Engineer: A tryptophan on one of the target's helices sits in the middle of this site. The target is a Holliday junction resolvase from Acetobacteraceae, and the design is a 63-residue minibinder.

The target sequence is: MVIPGPAKGKGRPRFGGGRVFTDKSTQIAEAWIKHCAINQVGHLNLDGPVSVEMIIDIMPAPSWSKKKREAALAGGLHATGKPDVDNVSKTVLDALNGILWRDDAQVCDLHVRRRYAPVSQTLMVVTPL

The starting binder is: MSMTERILKSIREFKQILERELREEEAKGSSEQVRDDIRAYLEALEINEEMRATMLEIYRALQ

Modelled complex:
């Protein structure tokens, strides 16, 4: 299934430090993930152990040179930085509770990677074991 | 309906939801950061929609 748009991690409020992500933006991302799952695969409600494969596509920043964007899209740059892959995966798996499975504790295999791509999106394959 | 058509429909529906949410946050006087987060999400979905709509046009032309 495909979740169009930028990947979002679960943020915690931090006072006096760096930038704070709002609860609203996390709620929007979770609602969107649920919407995508229901409309693309429906309420699967898998009962047993599950394997998840996830690819986080990061669109190169608009400010990048054409040369840098082309190198990134060709696989010449690794997509490091925010949002952290563990935070994104947590947000996605939690949002799918009650839709793909009852509890994301059923996920016993999780493979996540980030890459640059023409558009920001999250791709995932869910396999019952 | 094809998976691409289904995804496009979902993007368009969710953009309408986000536009409503943005208007509500503006009416509340929410922080600029909250409004900017919603706008950034709308822009990202718009880019995704344009790409998928173009791919669908090309696919239909090639049949």
């Amino acid at each position: 299934m495909v979740i169009p748009g930028p990947a979002k991690g679960k943020g915690r409020p931090r006072f006096g430090g760096g930038r704070v992500f709002t609860d609203k933006s996390t709620q929007i991302a979770e609602a969107w993930i649920k919407h995508c799952a229901i409309n693309q695969v429906g309420h699967l409600n898998l009962d047993g152990p599950v394997s998840v494969e996830m690819i986080i596509d990061i669109m190169p920043a608009p400010s990048w040179s054409k040369k840098k964007r082309e190198a990134a899209l060709a696989g010449g740059l690794h997509a490091t930085g925010k949002p952290d892959v563990d935070n994104v995966s947590k947000t996605v798996l939690d949002a799918l509770n009650g839709i793909l499975w009852r509890d994301d504790a059923q996920v016993c295999d999780l493979h996540v990677r980030r890459r640059y791509a023409p558009v920001s999106q999250t791709l995932m394959v869910v396999t019952p074991l | 309906m094809s998976m691409t058509e289904r995804i496009l429909k979902s993007i368009r529906e969710f953009k309408q939801i986000l536009e409503r949410e943005l208007r509500e946050e503006e009416a509340k006087g929410s922080s600029e950061q909250v409004r900017d987060d919603i706008r950034a999400y709308l822009e990202a979905l718009e880019i995704n929609e344009e790409m998928r709509a173009t791919m669908l046009e090309i696919y239909r032309a090639l049949q």

How do they meet?

Analyst: Binder helices 1 and 2 both lie against the target's W32, and helix 2 also reaches the target loop around V119. Every structure and outcome here is a computational estimate, with no measurement behind it. Each mutant is compared with the reference, meaning the best design so far.

Engineer: What does F14I do in the binder?

Analyst: It is predicted to be strongly damaging. F14, on helix 1, rests against the target's I28, A31 and W32, and with isoleucine the binder has no reliable placement. A shorter, branched side chain probably cannot cover the surface that the flat ring does.

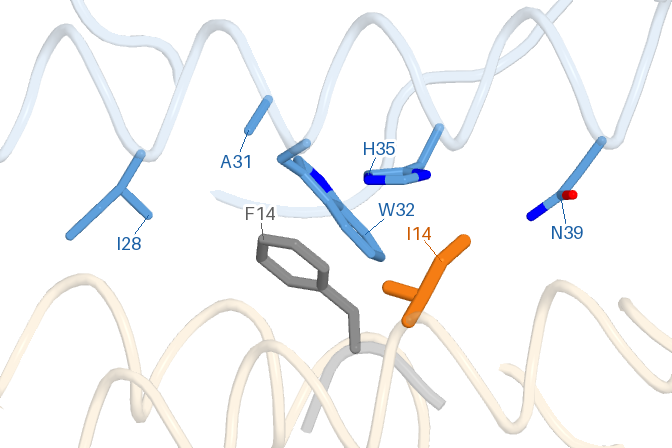
F14I near target I28, A31 and W32, with the old side chain gray, the new one orange and target residues blue. Throughout, dashed lines are the polar contacts of just the one model drawn; some don't hold up in repeat predictions, and the text doesn't count them.

Engineer: And I7N?

Analyst: The prediction is severely damaging. I7, also on helix 1, touches V2 on a target strand, and the mutant yields no trustworthy bound arrangement. A polar amide is presumably a poor partner for valine.

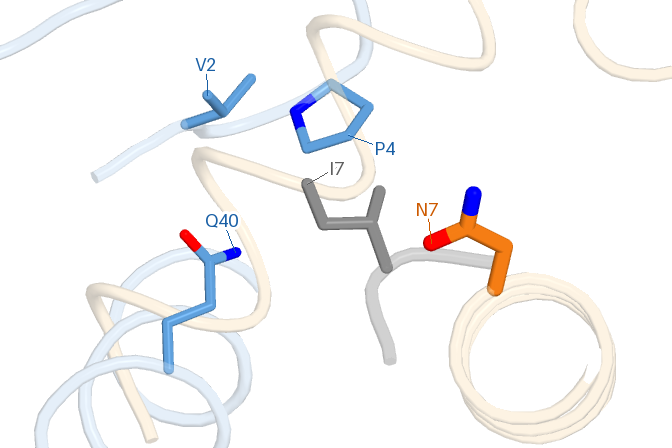
I7N laid onto the reference pose, beside target V2, P4 and Q40.

Engineer: How does N48Q fare?

Analyst: It is predicted to be highly advantageous and becomes the reference. On helix 2, N48 touches target P4 and V119 and hydrogen-bonds to the S120 backbone. Glutamine keeps that bond while lying against P4 and G5, so its extra length may let the helices settle better. Elsewhere, binder E13 gains hydrogen bonds to target H35 and N39, although binder E25 loses its salt bridge to target K24.

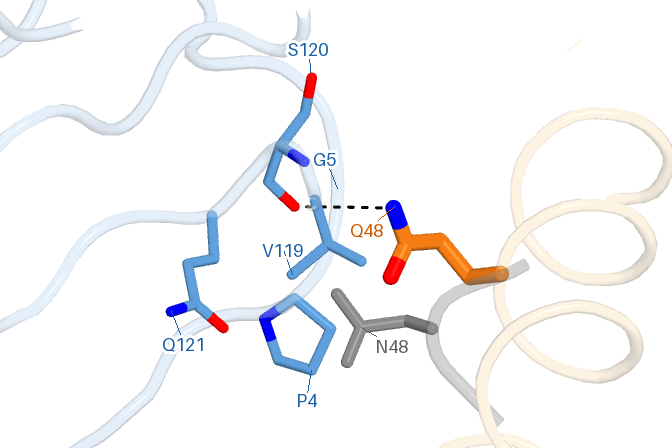
N48Q among target P4, G5, V119 and S120.

Engineer: What about D37L?

Analyst: That replacement is predicted to be very damaging. D37, on helix 2, meets target K24 and S25, whereas leucine keeps only S25. The binder shifts, taking its I7 off target V2 and its S10 off W32. A small acidic group likely suits this lysine and serine patch better than a hydrocarbon.

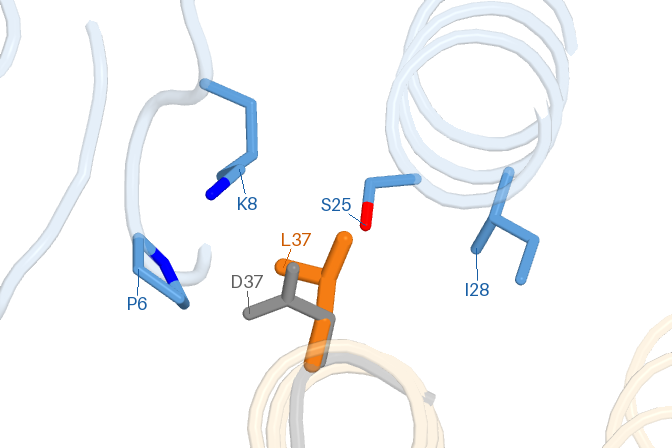
D37L near target S25 and I28, with the old binder laid onto the new pose.

Engineer: What comes of R6I+Y41M?

Analyst: The pair is predicted to be advantageous, and both replacements are carried forward. On helix 1, R6 has no consistent partner, while isoleucine reaches target N39 and Q40. On helix 2, methionine keeps the tyrosine's contacts with target I28 and W32 but gives up A29. Either the added packing or a more flexible side chain beside W32 could help, and this mutant cannot separate them.

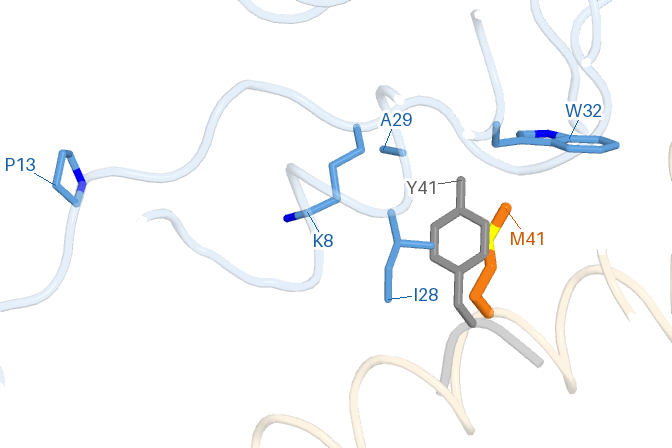
Y41M beside target I28, A29 and W32.

Engineer: How about I11F+D37V?

Analyst: Together they are predicted to be strongly damaging. In the reference, I11 on helix 1 sits against target P4 and W32, and binder D37 touches K24 and hydrogen-bonds to the S25 backbone. The mutant cannot be placed with confidence. The ring may crowd its neighbours, and valine removes a charge beside the lysine, but neither can be blamed alone.

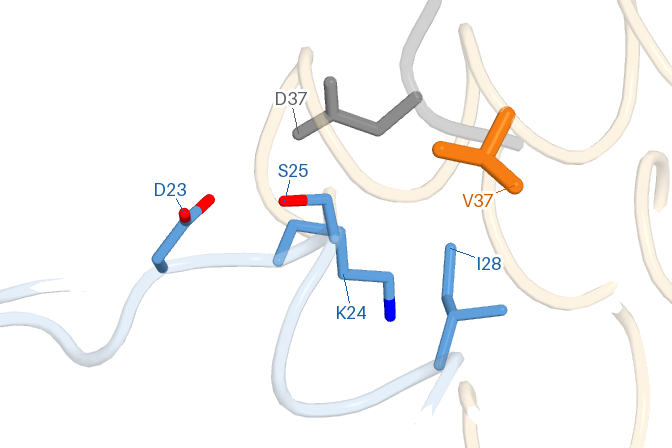
D37V laid onto the reference pose, near target K24 and S25.

Engineer: What happens with I7Q?

Analyst: It comes out as damaging in the prediction. Glutamine keeps the isoleucine's contact with target V2 and adds P4, so the contacts alone don't explain the decline. Taken with asparagine, it suggests a cost to putting an amide against this nonpolar strand.

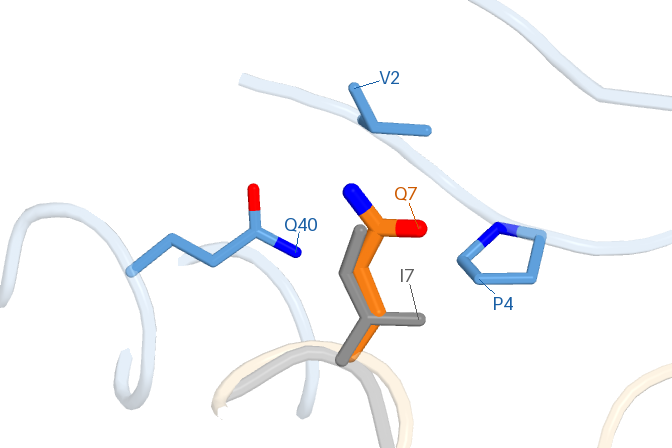
I7Q beside target V2, P4 and Q40.

Engineer: And V34D?

Analyst: It is predicted to be tolerated, with little change, so the reference keeps valine. Both side chains touch target K24 from helix 2, and aspartate adds a salt bridge to target R14. The cost of drawing charged groups out of water may cancel their attraction.

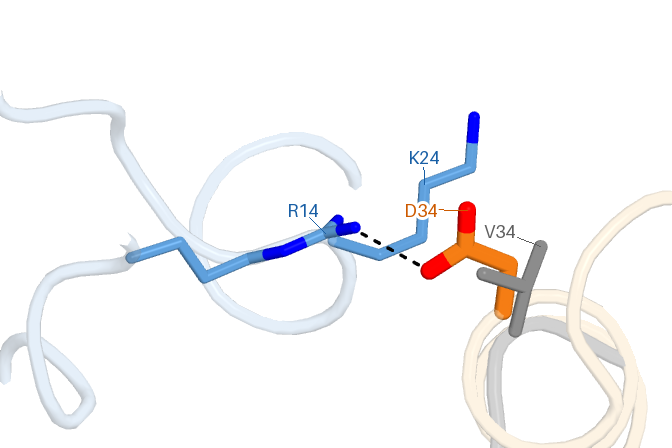
V34D with target R14 and K24.

Engineer: What does Q48N give?

Analyst: Going back to asparagine is predicted to be damaging. The bond to the target's S120 backbone and the P4 contact survive, but G5 is lost. On helix 1, I6 also leaves target Q40, and S10 loses its backbone hydrogen bond to H35. This supports the idea that glutamine's reach helps seat the whole binder.

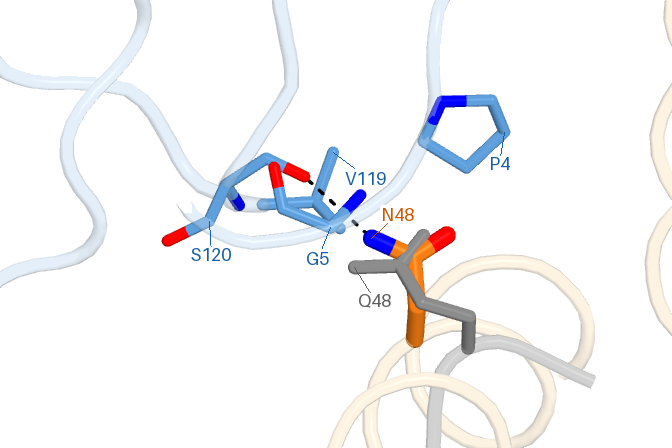
Q48N among target P4, G5, V119 and S120.

Engineer: How does I11W turn out?

Analyst: It is predicted to be heavily damaging. Isoleucine spans target P4 and W32, while tryptophan leaves W32 and lies against P4, G5 and S120. The binder moves, and its M3 and I6 come off target Q40. The indole seems too large for the space that isoleucine fills.

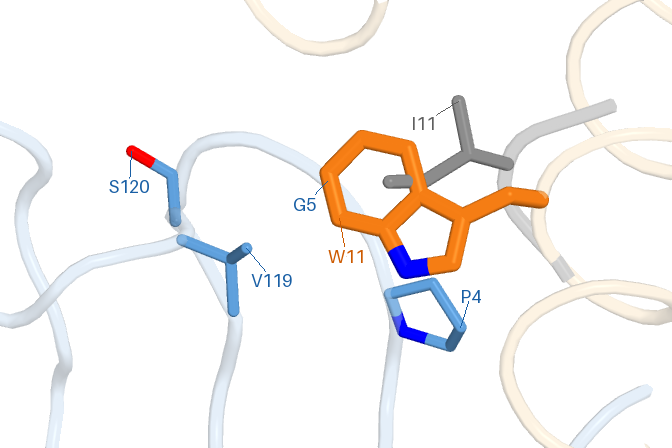
I11W near target P4, G5 and S120, with the old binder laid onto the new pose.

Engineer: What about E13F+D37V?

Analyst: The predicted effect is damaging. Phenylalanine on helix 1 still touches target H35, but cannot make the glutamate's hydrogen bonds to H35 and N39. Valine stays beside target K24 and S25 without the bond to the S25 backbone. Both replacements keep packing and give up polar interactions, so either could be responsible.

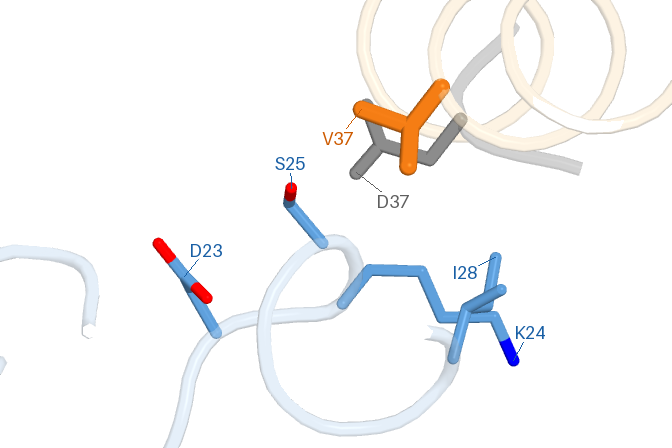
D37V beside target D23, K24, S25 and I28.

Engineer: And F14M+I38V?

Analyst: This mutant is predicted to be severely damaging. In this reference F14 covers target A31, W32 and H35, and methionine retains only W32. On helix 2, I38 meets target K24, whereas valine merely grazes I28. The lost ring is a plausible cause given F14I, though the shorter side chain at 38 may contribute.

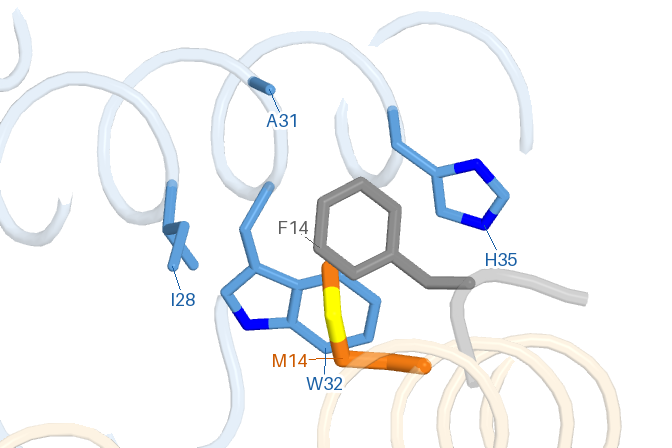
F14M near target A31, W32 and H35.

Engineer: What does M51Y do?

Analyst: It is predicted to be advantageous, and the reference now carries it. Methionine on helix 2 touches target V119, and tyrosine lies against both P118 and V119. A broad, rigid ring probably fits this nonpolar stretch of loop better than a thin, flexible chain.

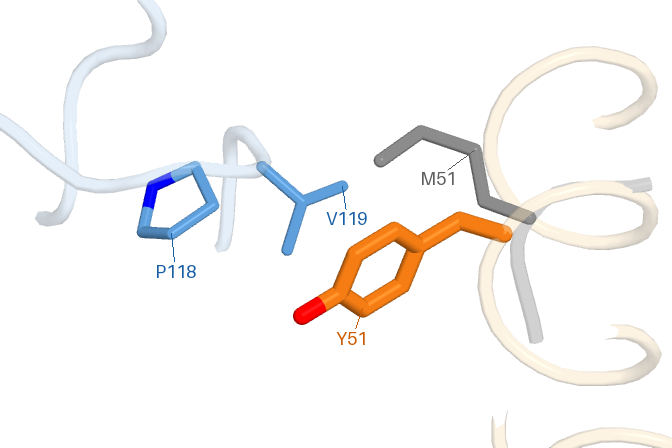
M51Y with target P118 and V119.

Engineer: How does I6V+R52L fare?

Analyst: The combination is predicted to be very damaging. Valine keeps the isoleucine's contact with target Q40 and adds N39. On helix 2, R52 lies against target P4 and hydrogen-bonds to Q121, while leucine finds no lasting partner. That makes the loss of arginine the likelier cause, although no mutant isolates it.

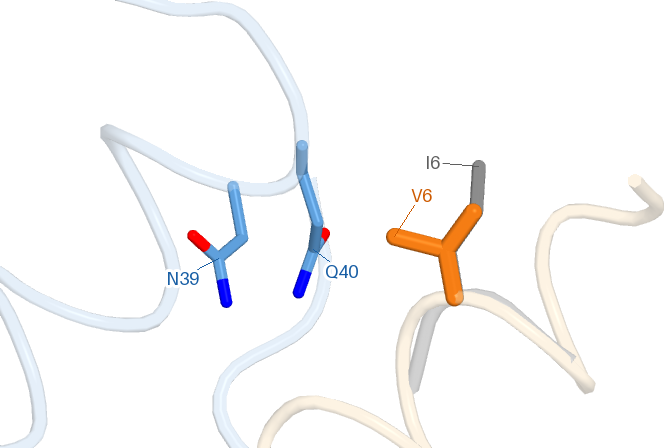
I6V beside target N39 and Q40.

Engineer: What comes of I38Y?

Analyst: It is predicted to be tolerated, about level with the reference, which keeps isoleucine. Tyrosine retains target K24 and adds I28. Binder E25 regains its salt bridge to K24, while binder E13 stops packing against H35. There appears to be room for a ring here, but no net benefit from it.

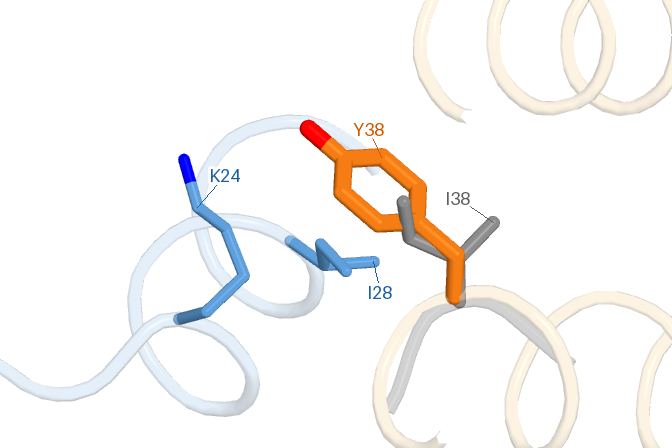
I38Y with target K24 and I28.

Engineer: What about F14Y+D37Y?

Analyst: Strongly damaging is the prediction. Tyrosine at 14 keeps target W32 and hydrogen-bonds to the I28 backbone, but loses A31 and H35. Tyrosine at 37 touches target K8, S25 and I28, giving up K24 and the S25 backbone bond. The hydroxyl at 14 may displace the ring, or the bulk at 37 may disturb the fit, and their shares are unresolved.

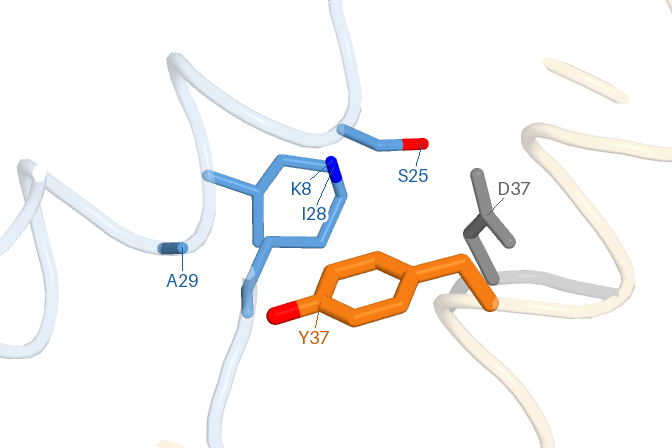
D37Y near target K8, S25 and I28, with the old binder laid onto the new pose.

Engineer: And Y51F?

Analyst: The replacement is predicted to be tolerated, with no real difference, so tyrosine stays. Phenylalanine holds on to target V119 and lets go of P118. This suggests that tyrosine's advantage over methionine comes from the ring, with little owed to the hydroxyl or the P118 contact.

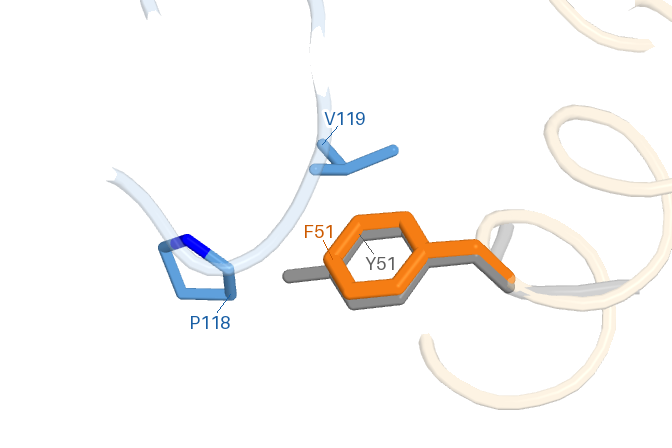
Y51F with target P118 and V119.

Engineer: What happens with I11S+E13A?

Analyst: They are predicted to be severely damaging, and no dependable complex emerges. Serine lacks the nonpolar bulk that I11 sets against target P4 and W32, and alanine cannot reproduce the hydrogen bonds from E13 to target H35 and N39. Either loss, or both, could unseat helix 1.

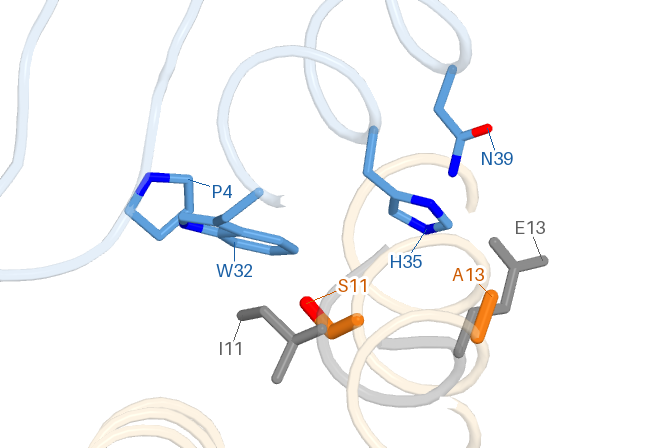
I11S+E13A laid onto the reference pose, near target P4, W32, H35 and N39.

Engineer: Which design is best overall?

Analyst: It is the one carrying R6I+Y41M+N48Q+M51Y. It is predicted to be far better than the start, and its interface is modelled with confidence.

Its sequence is: MSMTEIILKSIREFKQILERELREEEAKGSSEQVRDDIRAMLEALEIQEEYRATMLEIYRALQ

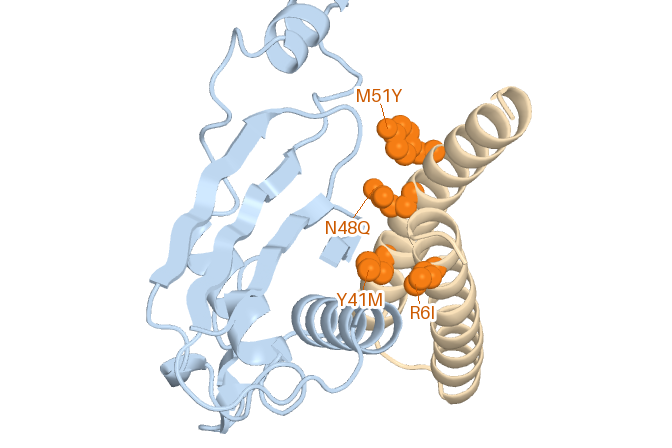
The whole final complex, with the target pale blue, the binder pale orange and side chains that differ from the start as orange spheres.

Engineer: So what does this target want from a binder?

Analyst: The predictions favor a closely fitted nonpolar core around the target's W32 and its V2 and P4 strand. Binder helix 1 supplies phenylalanine at 14 and isoleucine at 7 and 11, with M41 and L45 joining from helix 2. Near the target's V119 loop, they favor glutamine at binder position 48, reaching G5 while bonding to the S120 backbone, and an aromatic ring at 51. Binder I6 and M41 are supported only as a pair.

Around that core, the favored designs keep polar partners: binder D37 at target K24 and S25, E13 at H35 and N39, and R52 at Q121. The evidence for E13 and R52 comes only from combined replacements. Binder positions 34 and 38 look more forgiving, accepting aspartate and tyrosine respectively without gain.

The predictions argue against amides at 7, a much bulkier residue at 11, giving up the phenylalanine at 14, shortening 48 and putting a hydrophobic side chain at 37. They favor a new contact chiefly when the packing around W32 is preserved.